Researcher: The target is a cupin domain-containing protein from Clonostachys, annotated as an (S)-ureidoglycine aminohydrolase. Where does our 92-residue minibinder sit on it?

The target, possibly a single domain: MPIEYKQGGFANQSAELPQVAPNVRAFMKDSLSSRSKVPLTAGYFRLEKDKKQSIVYEFDEVKCFIEGECTISDEVGTKVTVHAGDIVLFNNGTTATFQCESDSSALAFYCVQRSRM

The starting binder: QKFREEIVEFIRDELKNSDFSEKSKKHLNVILDVLEDDDDDDEDIRQQLQWILRRWFPGVLQAPEQGDGDDDDDDVKEFIQTLMRFLQEFAQ

The predicted pose of the binder on its target:
């Protein structure tokens, strides 16, 4: 199909995001994925108050934050506190560390250069 | 916890005795950090690792894969796939 459409506001989708693991207060789901050889996959990510979580990026990813705030750092000492409206690019190979310290959650849209999970 | 200690020792030995790329070492260190979290039980850790590995390598766990030995990323994928199999067998 030329256009693929996923109905739903981010507020409703945030409440329905599956938890990634029982011991991790991170929630995400891939919503749409293109069919090219190097696909784009889009979805939503919610992070609640928890200990620091680190991830190595295998793919380029952009997050646009919609609500709340969290702290993001990388392996070379970059550290930012992101808020609604902020955009972060995670280059392939980055080790990023996330922490949400407030009782309110952080919500982001993401687009990542990988197949749907 | 003995299950996790055995895997941690295996990964640390492989890091000492094998020529992993710096990117592959980063992956293995994240796995070690997860495995060494004393506050979580083994089943929760297994599910977290499964999610992490699926996020890193979408679709790879279900594709037939042979490591030819000349690509460090292929070697790491085989190692991670083997670790995932061990974790899945533990849950059975």
């Amino acid at each position: 199909m030329p256009i693929e459409y996923k109905q739903g506001g981010f507020a409703n989708q945030s409440a329905e995001l599956p938890q990634v693991a029982p011991n991790v207060r991170a929630f995400m789901k891939d919503s749409l994925s293109s069919r090219s050889k190097v696909p784009l996959t889009a979805g939503y990510f919610r992070l609640e108050k928890d200990k620091k979580q680190s991830i190595v990026y295998e793919f380029d990813e952009v997050k646009c934050f919609i609500e709340g705030e969290c702290t993001i750092s990388d392996e070379v000492g970059t550290k930012v506190t992101v808020h609604a409206g902020d955009i972060v690019l995670f280059n392939n190979g980055t080790t990023a560390t996330f922490q949400c310290e407030s009782d309110s959650s952080a919500l982001a849209f993401y687009c990542v250069q990988r197949s749907r999970m | 916890q003995k299950f996790r200690e055995e895997i941690v020792e295996f990964i640390r030995d492989e890091l000492k005795n094998s020529d992993f790329s710096e990117k592959s070492k980063k992956h293995l260190n994240v796995i070690l950090d997860v495995l060494e979290d004393d506050d979580d039980d083994d089943e929760d850790i297994r599910q977290q690792l499964q999610w992490i590995l699926r996020r890193w390598f979408p679709g790879v766990l279900q594709a037939p894969e042979q490591g030819d030995g000349d690509d460090d990323d292929d070697d790491v994928k085989e190692f991670i796939q083997t670790l995932m199999r061990f974790l899945q067998e533990f849950a059975q």

Modeller: All structures and outcomes here are computed predictions, not measurements. The site spans target strand residues Q53 to Y57 and nearby loops. The binder's second helix reaches the target's acidic E58 and E75, while its third covers the target's hydrophobic V20, M28, I55 and M117.

Researcher: What does R to Y at position 55, in the third helix, do?

Modeller: It is predicted to be beneficial, and this variant becomes the parent sequence, the basis for further edits and comparisons. Both side chains rest against target I55 and M117. Arginine pairs with target E61 but lies near the positive K63 and R114, so removing that repulsion may outweigh losing the salt bridge.

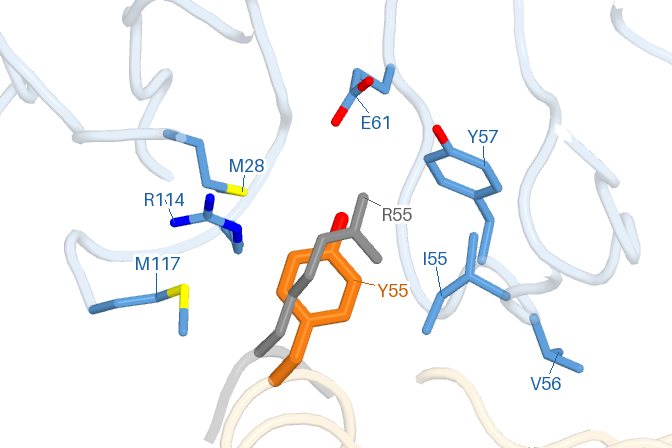
R to Y at position 55, old side chain gray and new orange, with target residues including I55, E61 and R114 in blue. Only one of the repeated predictions is pictured each time, with dashes for its possible hydrogen bonds; only those that persist from model to model count as bonds in the text.

Researcher: And H to Q at position 27, in the second helix?

Modeller: That is predicted to be deleterious. Histidine lies against target V56 and hydrogen-bonds to E58. Glutamine can also donate hydrogen bonds, but this variant has no reliable placement, so its contacts are unknown.

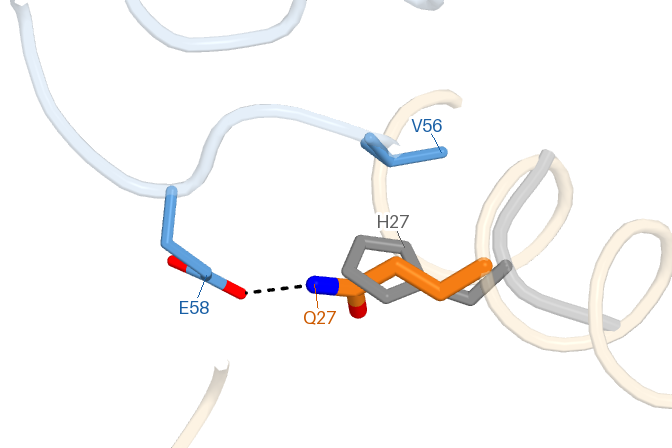
H to Q at position 27, beside target V56 and E58.

Researcher: What about K to M at position 26 with Q to I at position 66?

Modeller: The pair is predicted to be strongly deleterious, leaving the binding geometry uncertain. Binder K26 forms a salt bridge with target E75 and a hydrogen bond to the G93 backbone, neither of which methionine's side chain can make. Binder Q66, in a loop, has no lasting contact, so the lysine is the likelier cause, though unproven.

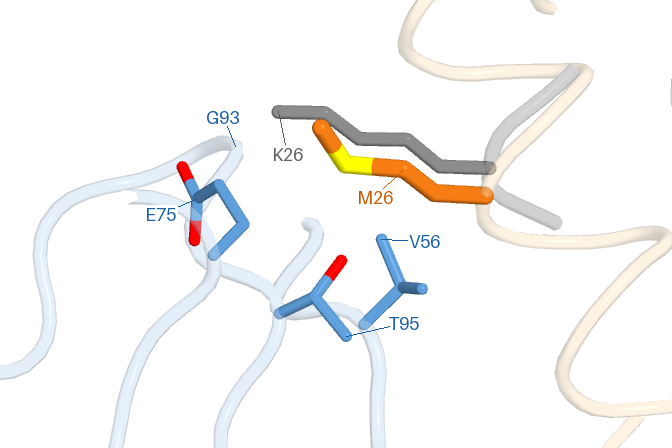
K to M at position 26, near target E75 and G93.

Researcher: How does Y to L at position 55 fare?

Modeller: The predicted effect is neutral, and tyrosine stays. Leucine also meets target I55 and M117, suggesting that an uncharged, hydrophobic side chain suffices in this parent sequence.

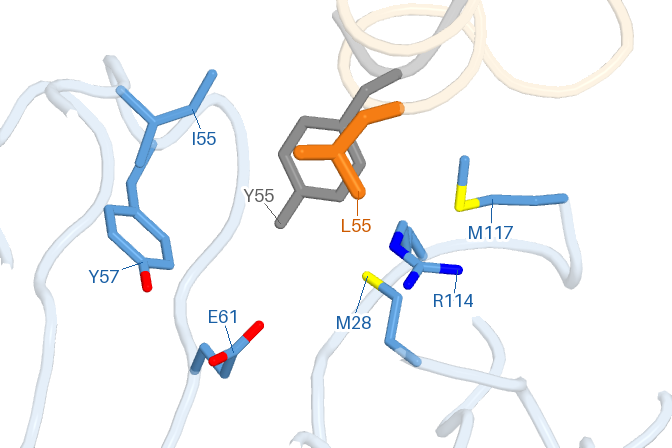
Y to L at position 55, near target I55 and M117.

Researcher: And H to Y at position 27?

Modeller: Tyrosine is predicted to be deleterious, and the binder cannot be placed with confidence. Perhaps the larger ring cannot reproduce histidine's fit against target V56 and E58.

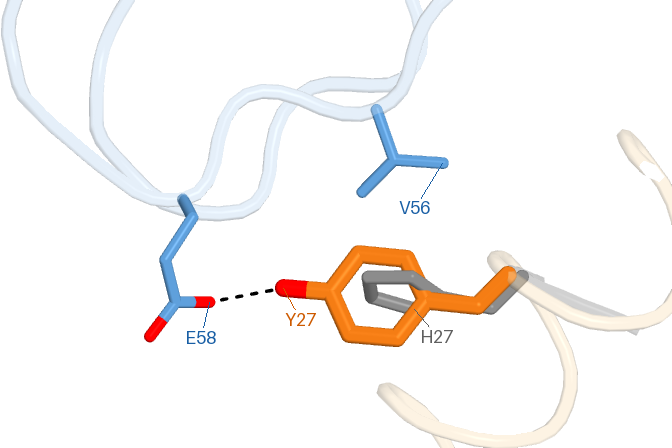
H to Y at position 27, beside target V56 and E58.

Researcher: What of W to M at position 56, in the third helix?

Modeller: It is predicted to be neutral and is not kept. Methionine retains contact with target I55 but gives up tryptophan's packing against V56 and E58 and its bond to the V56 backbone. Those interactions appear dispensable here.

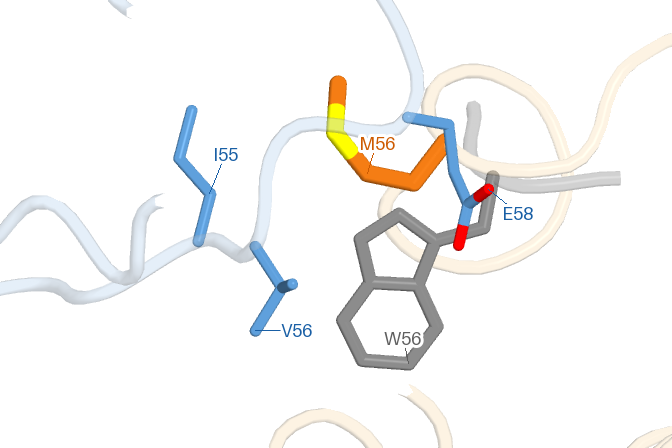
W to M at position 56, with target I55, V56 and E58.

Researcher: Take H to N at position 27, D to S at position 40 and Q to L at position 66.

Modeller: Together they are predicted to be strongly deleterious, and no trustworthy arrangement emerges. Besides the histidine, the binder loses loop residue D40, which hydrogen-bonds to target N23 and pairs with K51. Serine lacks that charge, but the edits' effects cannot be separated.

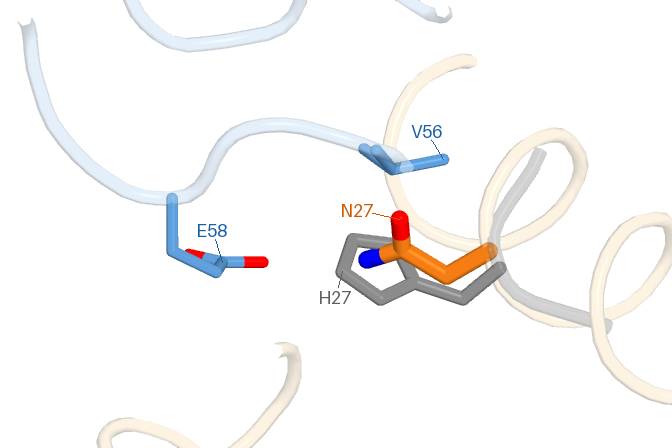
H to N at position 27, overlaid on the parent sequence's pose, with target V56 and E58.

Researcher: What happens with K to Y at position 23, in the second helix?

Modeller: A strongly deleterious effect is predicted. Lysine makes a salt bridge with target E58 and a hydrogen bond to N92, whereas the tyrosine variant finds no dependable position. This acidic spot probably favors a positive partner.

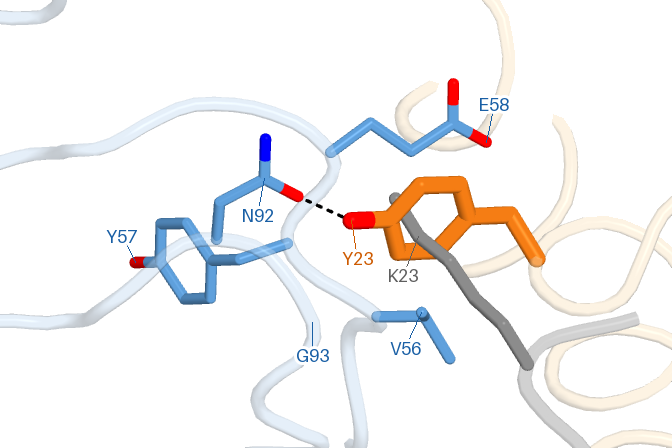
K to Y at position 23, near target E58 and N92.

Researcher: And K to R at position 23 with I to Y at position 52?

Modeller: This variant is predicted to be strongly beneficial and becomes the parent sequence. Arginine preserves the links to target E58 and N92 and adds packing against G93. In the third helix, isoleucine only grazes target I55, while tyrosine settles against it and hydrogen-bonds to the V56 backbone. Binder Y55 also gains a bond to the target's E58 backbone. Tyrosine's combination of ring and hydroxyl may suit this stretch, though neither edit can take sole credit.

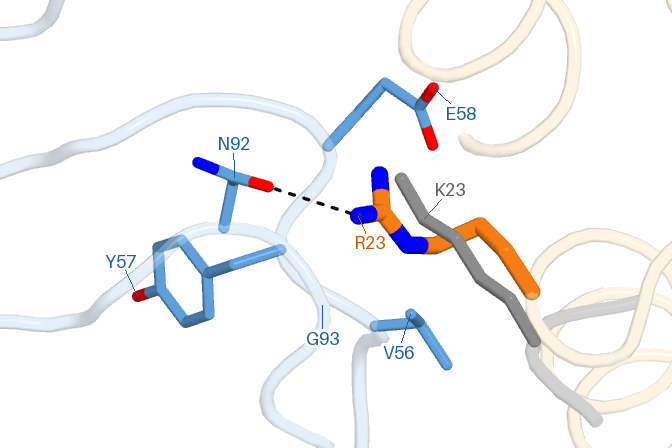
K to R at position 23, near target E58, N92 and G93.

Researcher: How about R to M at position 23, K to R at position 26 and H to K at position 27?

Modeller: The combination is predicted to be strongly deleterious. Methionine touches target E58 without the salt bridge or the bond to N92. The new arginine keeps the bond to target G93 but loses E75, and binder Y52 and Y55 lose their bonds to the target's V56 and E58 backbones. Binder K27 does pair with target E58, apparently without compensating.

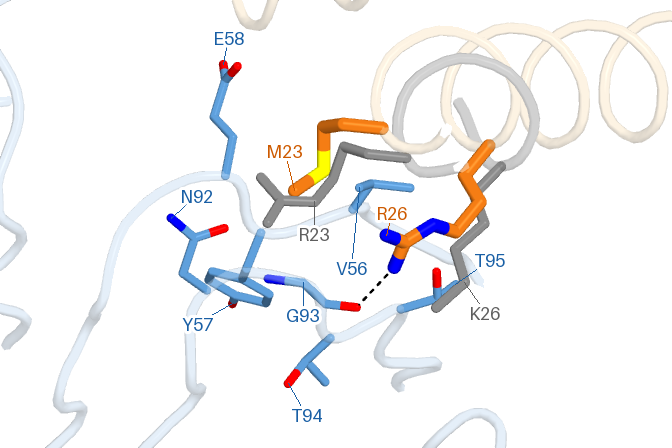
R to M at position 23 and K to R at position 26, near target E58, N92 and G93.

Researcher: Consider D to A at position 44, P to L at position 58 and A to R at position 63.

Modeller: These are predicted to be beneficial, and all enter the parent sequence. Alanine keeps aspartate's contact with target N23 but not P22. Where proline just brushes target F59, leucine lies against F59 and R114. The arginine, at a previously unengaged loop position, forms a salt bridge with target E58. Added packing and charge pairing could both contribute.

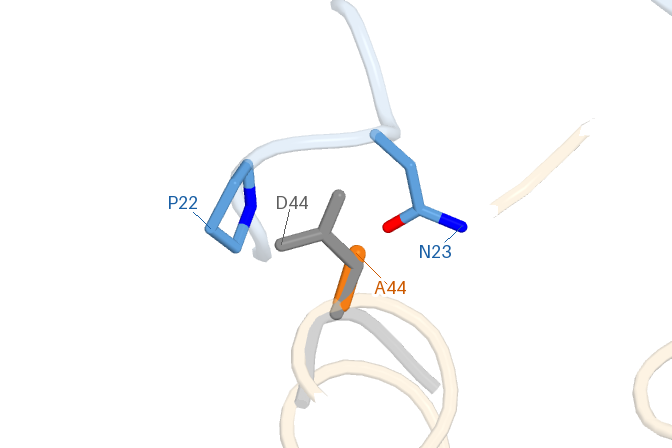
D to A at position 44, beside target P22 and N23.

Researcher: What about E to K at position 9, in the first helix?

Modeller: The charge reversal is predicted to be neutral and is not adopted. Neither residue steadily touches the target.

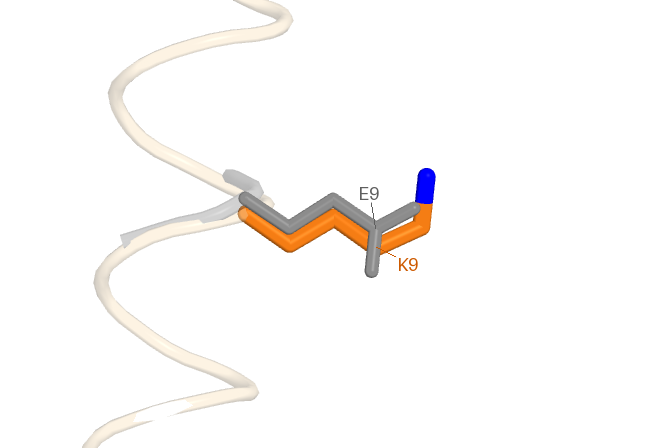
E to K at position 9, with no target residue close enough to draw.

Researcher: And A to W at position 44 with Y to L at position 55?

Modeller: That variant is predicted to be deleterious. Tryptophan trades target N23 for V24, D50, K51 and Q53, while binder D37 loses its salt bridge to target K51. Leucine keeps only target M117, giving up I55, Y57, E58 and F59. Although neutral earlier, it now replaces a better-connected tyrosine, so either edit could be responsible.

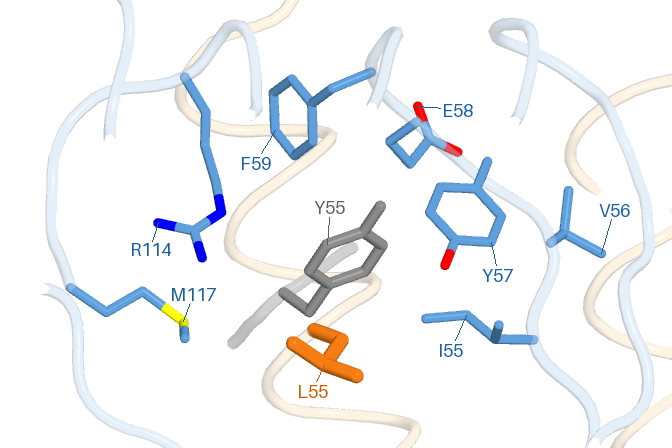
Y to L at position 55, with target I55, Y57, E58, F59 and M117.

Researcher: What does M to I at position 84, in the fourth helix, do?

Modeller: Its predicted effect is neutral, so methionine remains. Neither side chain has a persistent target contact.

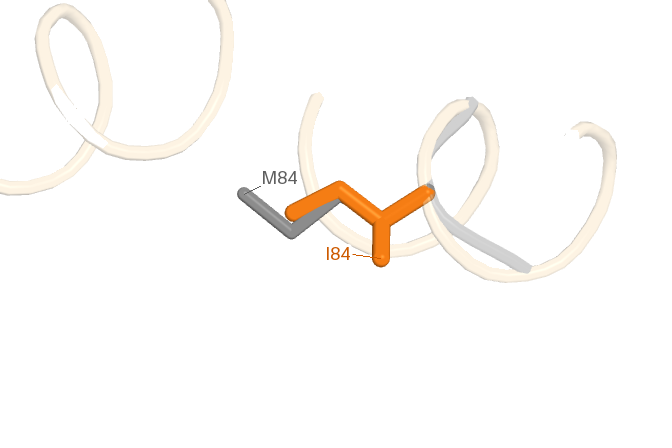
M to I at position 84, with no target residue close enough to draw.

Researcher: And Q to L at position 66 alone?

Modeller: This is predicted to be neutral, leaving the parent sequence unchanged. Unlike glutamine, leucine rests on target V38 and Q113, and binder E65 gains a salt bridge with target K37. The contacts do not explain the lack of benefit.

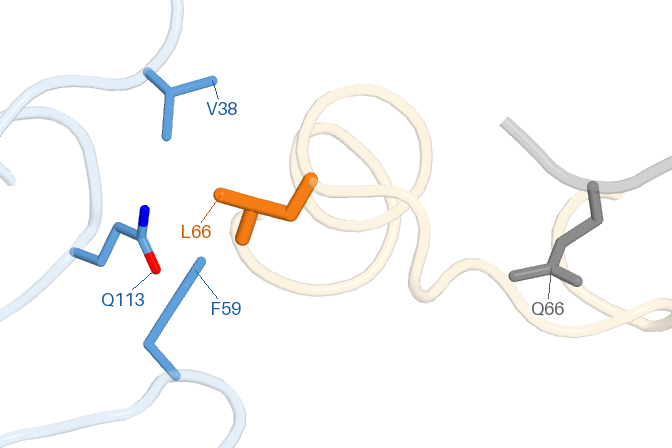
Q to L at position 66, the old binder overlaid on the new pose, near target V38 and Q113.

Researcher: What of H to N at position 27 with G to Y at position 59?

Modeller: They are predicted to be strongly deleterious. Asparagine still touches target V56 and bonds to E58. In the third helix, tyrosine presses against target E58 and F59, which glycine hardly reaches, and binder R63 loses its salt bridge. The ring may crowd that area, but neither edit is isolated.

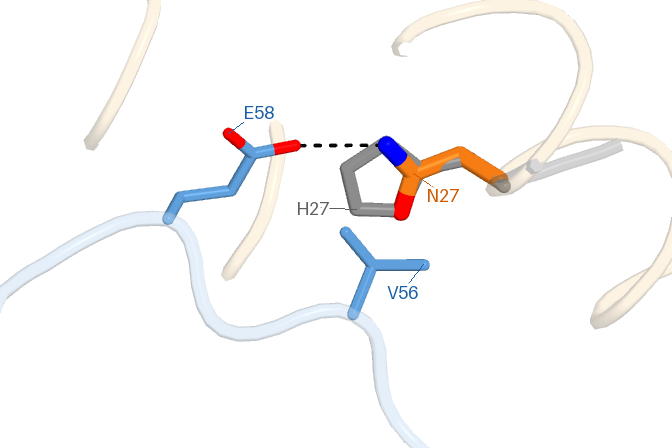
H to N at position 27, beside target V56 and E58.

Researcher: And H to G at position 27 with Y to R at position 55?

Modeller: The prediction is strongly deleterious. Glycine loses histidine's bond to target E58 and scarcely meets V56; it also tends to destabilize helices. Arginine keeps target I55 and M117 and bonds to the V56 backbone, but loses Y57, E58 and F59. Both edits plausibly cost something.

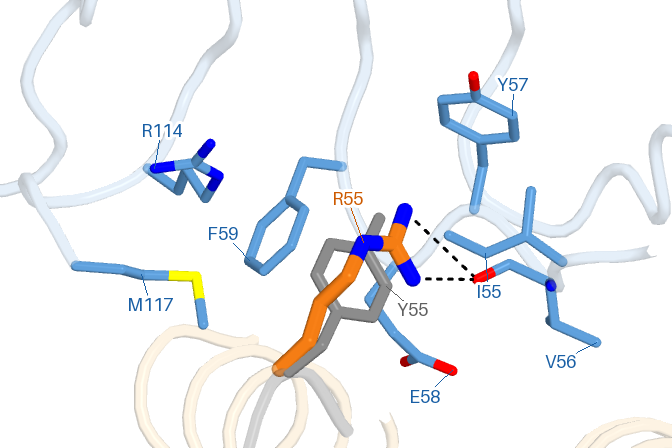
Y to R at position 55, with target I55, V56, E58 and M117.

Researcher: Which design comes out best?

Modeller: The current parent sequence, predicted to be far better than the start, with the new residues R23, A44, Y52, Y55, L58 and R63: QKFREEIVEFIRDELKNSDFSERSKKHLNVILDVLEDDDDDDEAIRQQLQWYLRYWFLGVLQRPEQGDGDDDDDDVKEFIQTLMRFLQEFAQ

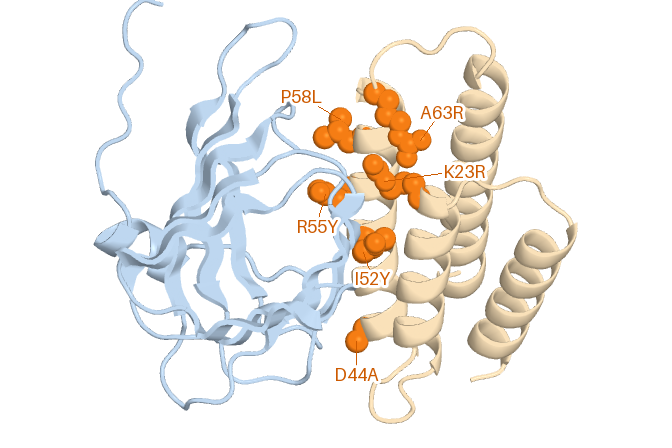
The final complex, target pale blue and binder pale orange, with side chains that differ from the start as orange spheres.

Researcher: So what does this target want from a binder?

Modeller: The predictions favor meeting target E58 with a positive side chain at binder position 23, histidine at 27 and possibly arginine at 63. Binder K26 complements target E75, while binder D37 and D40 complement target K51. Along the third helix, they favor W51 over the hydrophobic patch, tyrosines at 52 and 55 that both pack and bond to the target's backbone, and leucine at 58 against target F59, though several of these arrive with other edits.

They argue against replacing binder H27, removing the positive charge at 23 or 26, or putting arginine at 55. Bulky rings at 44 and 59 are suspect, and extra contacts around binder position 66 bring no predicted gain.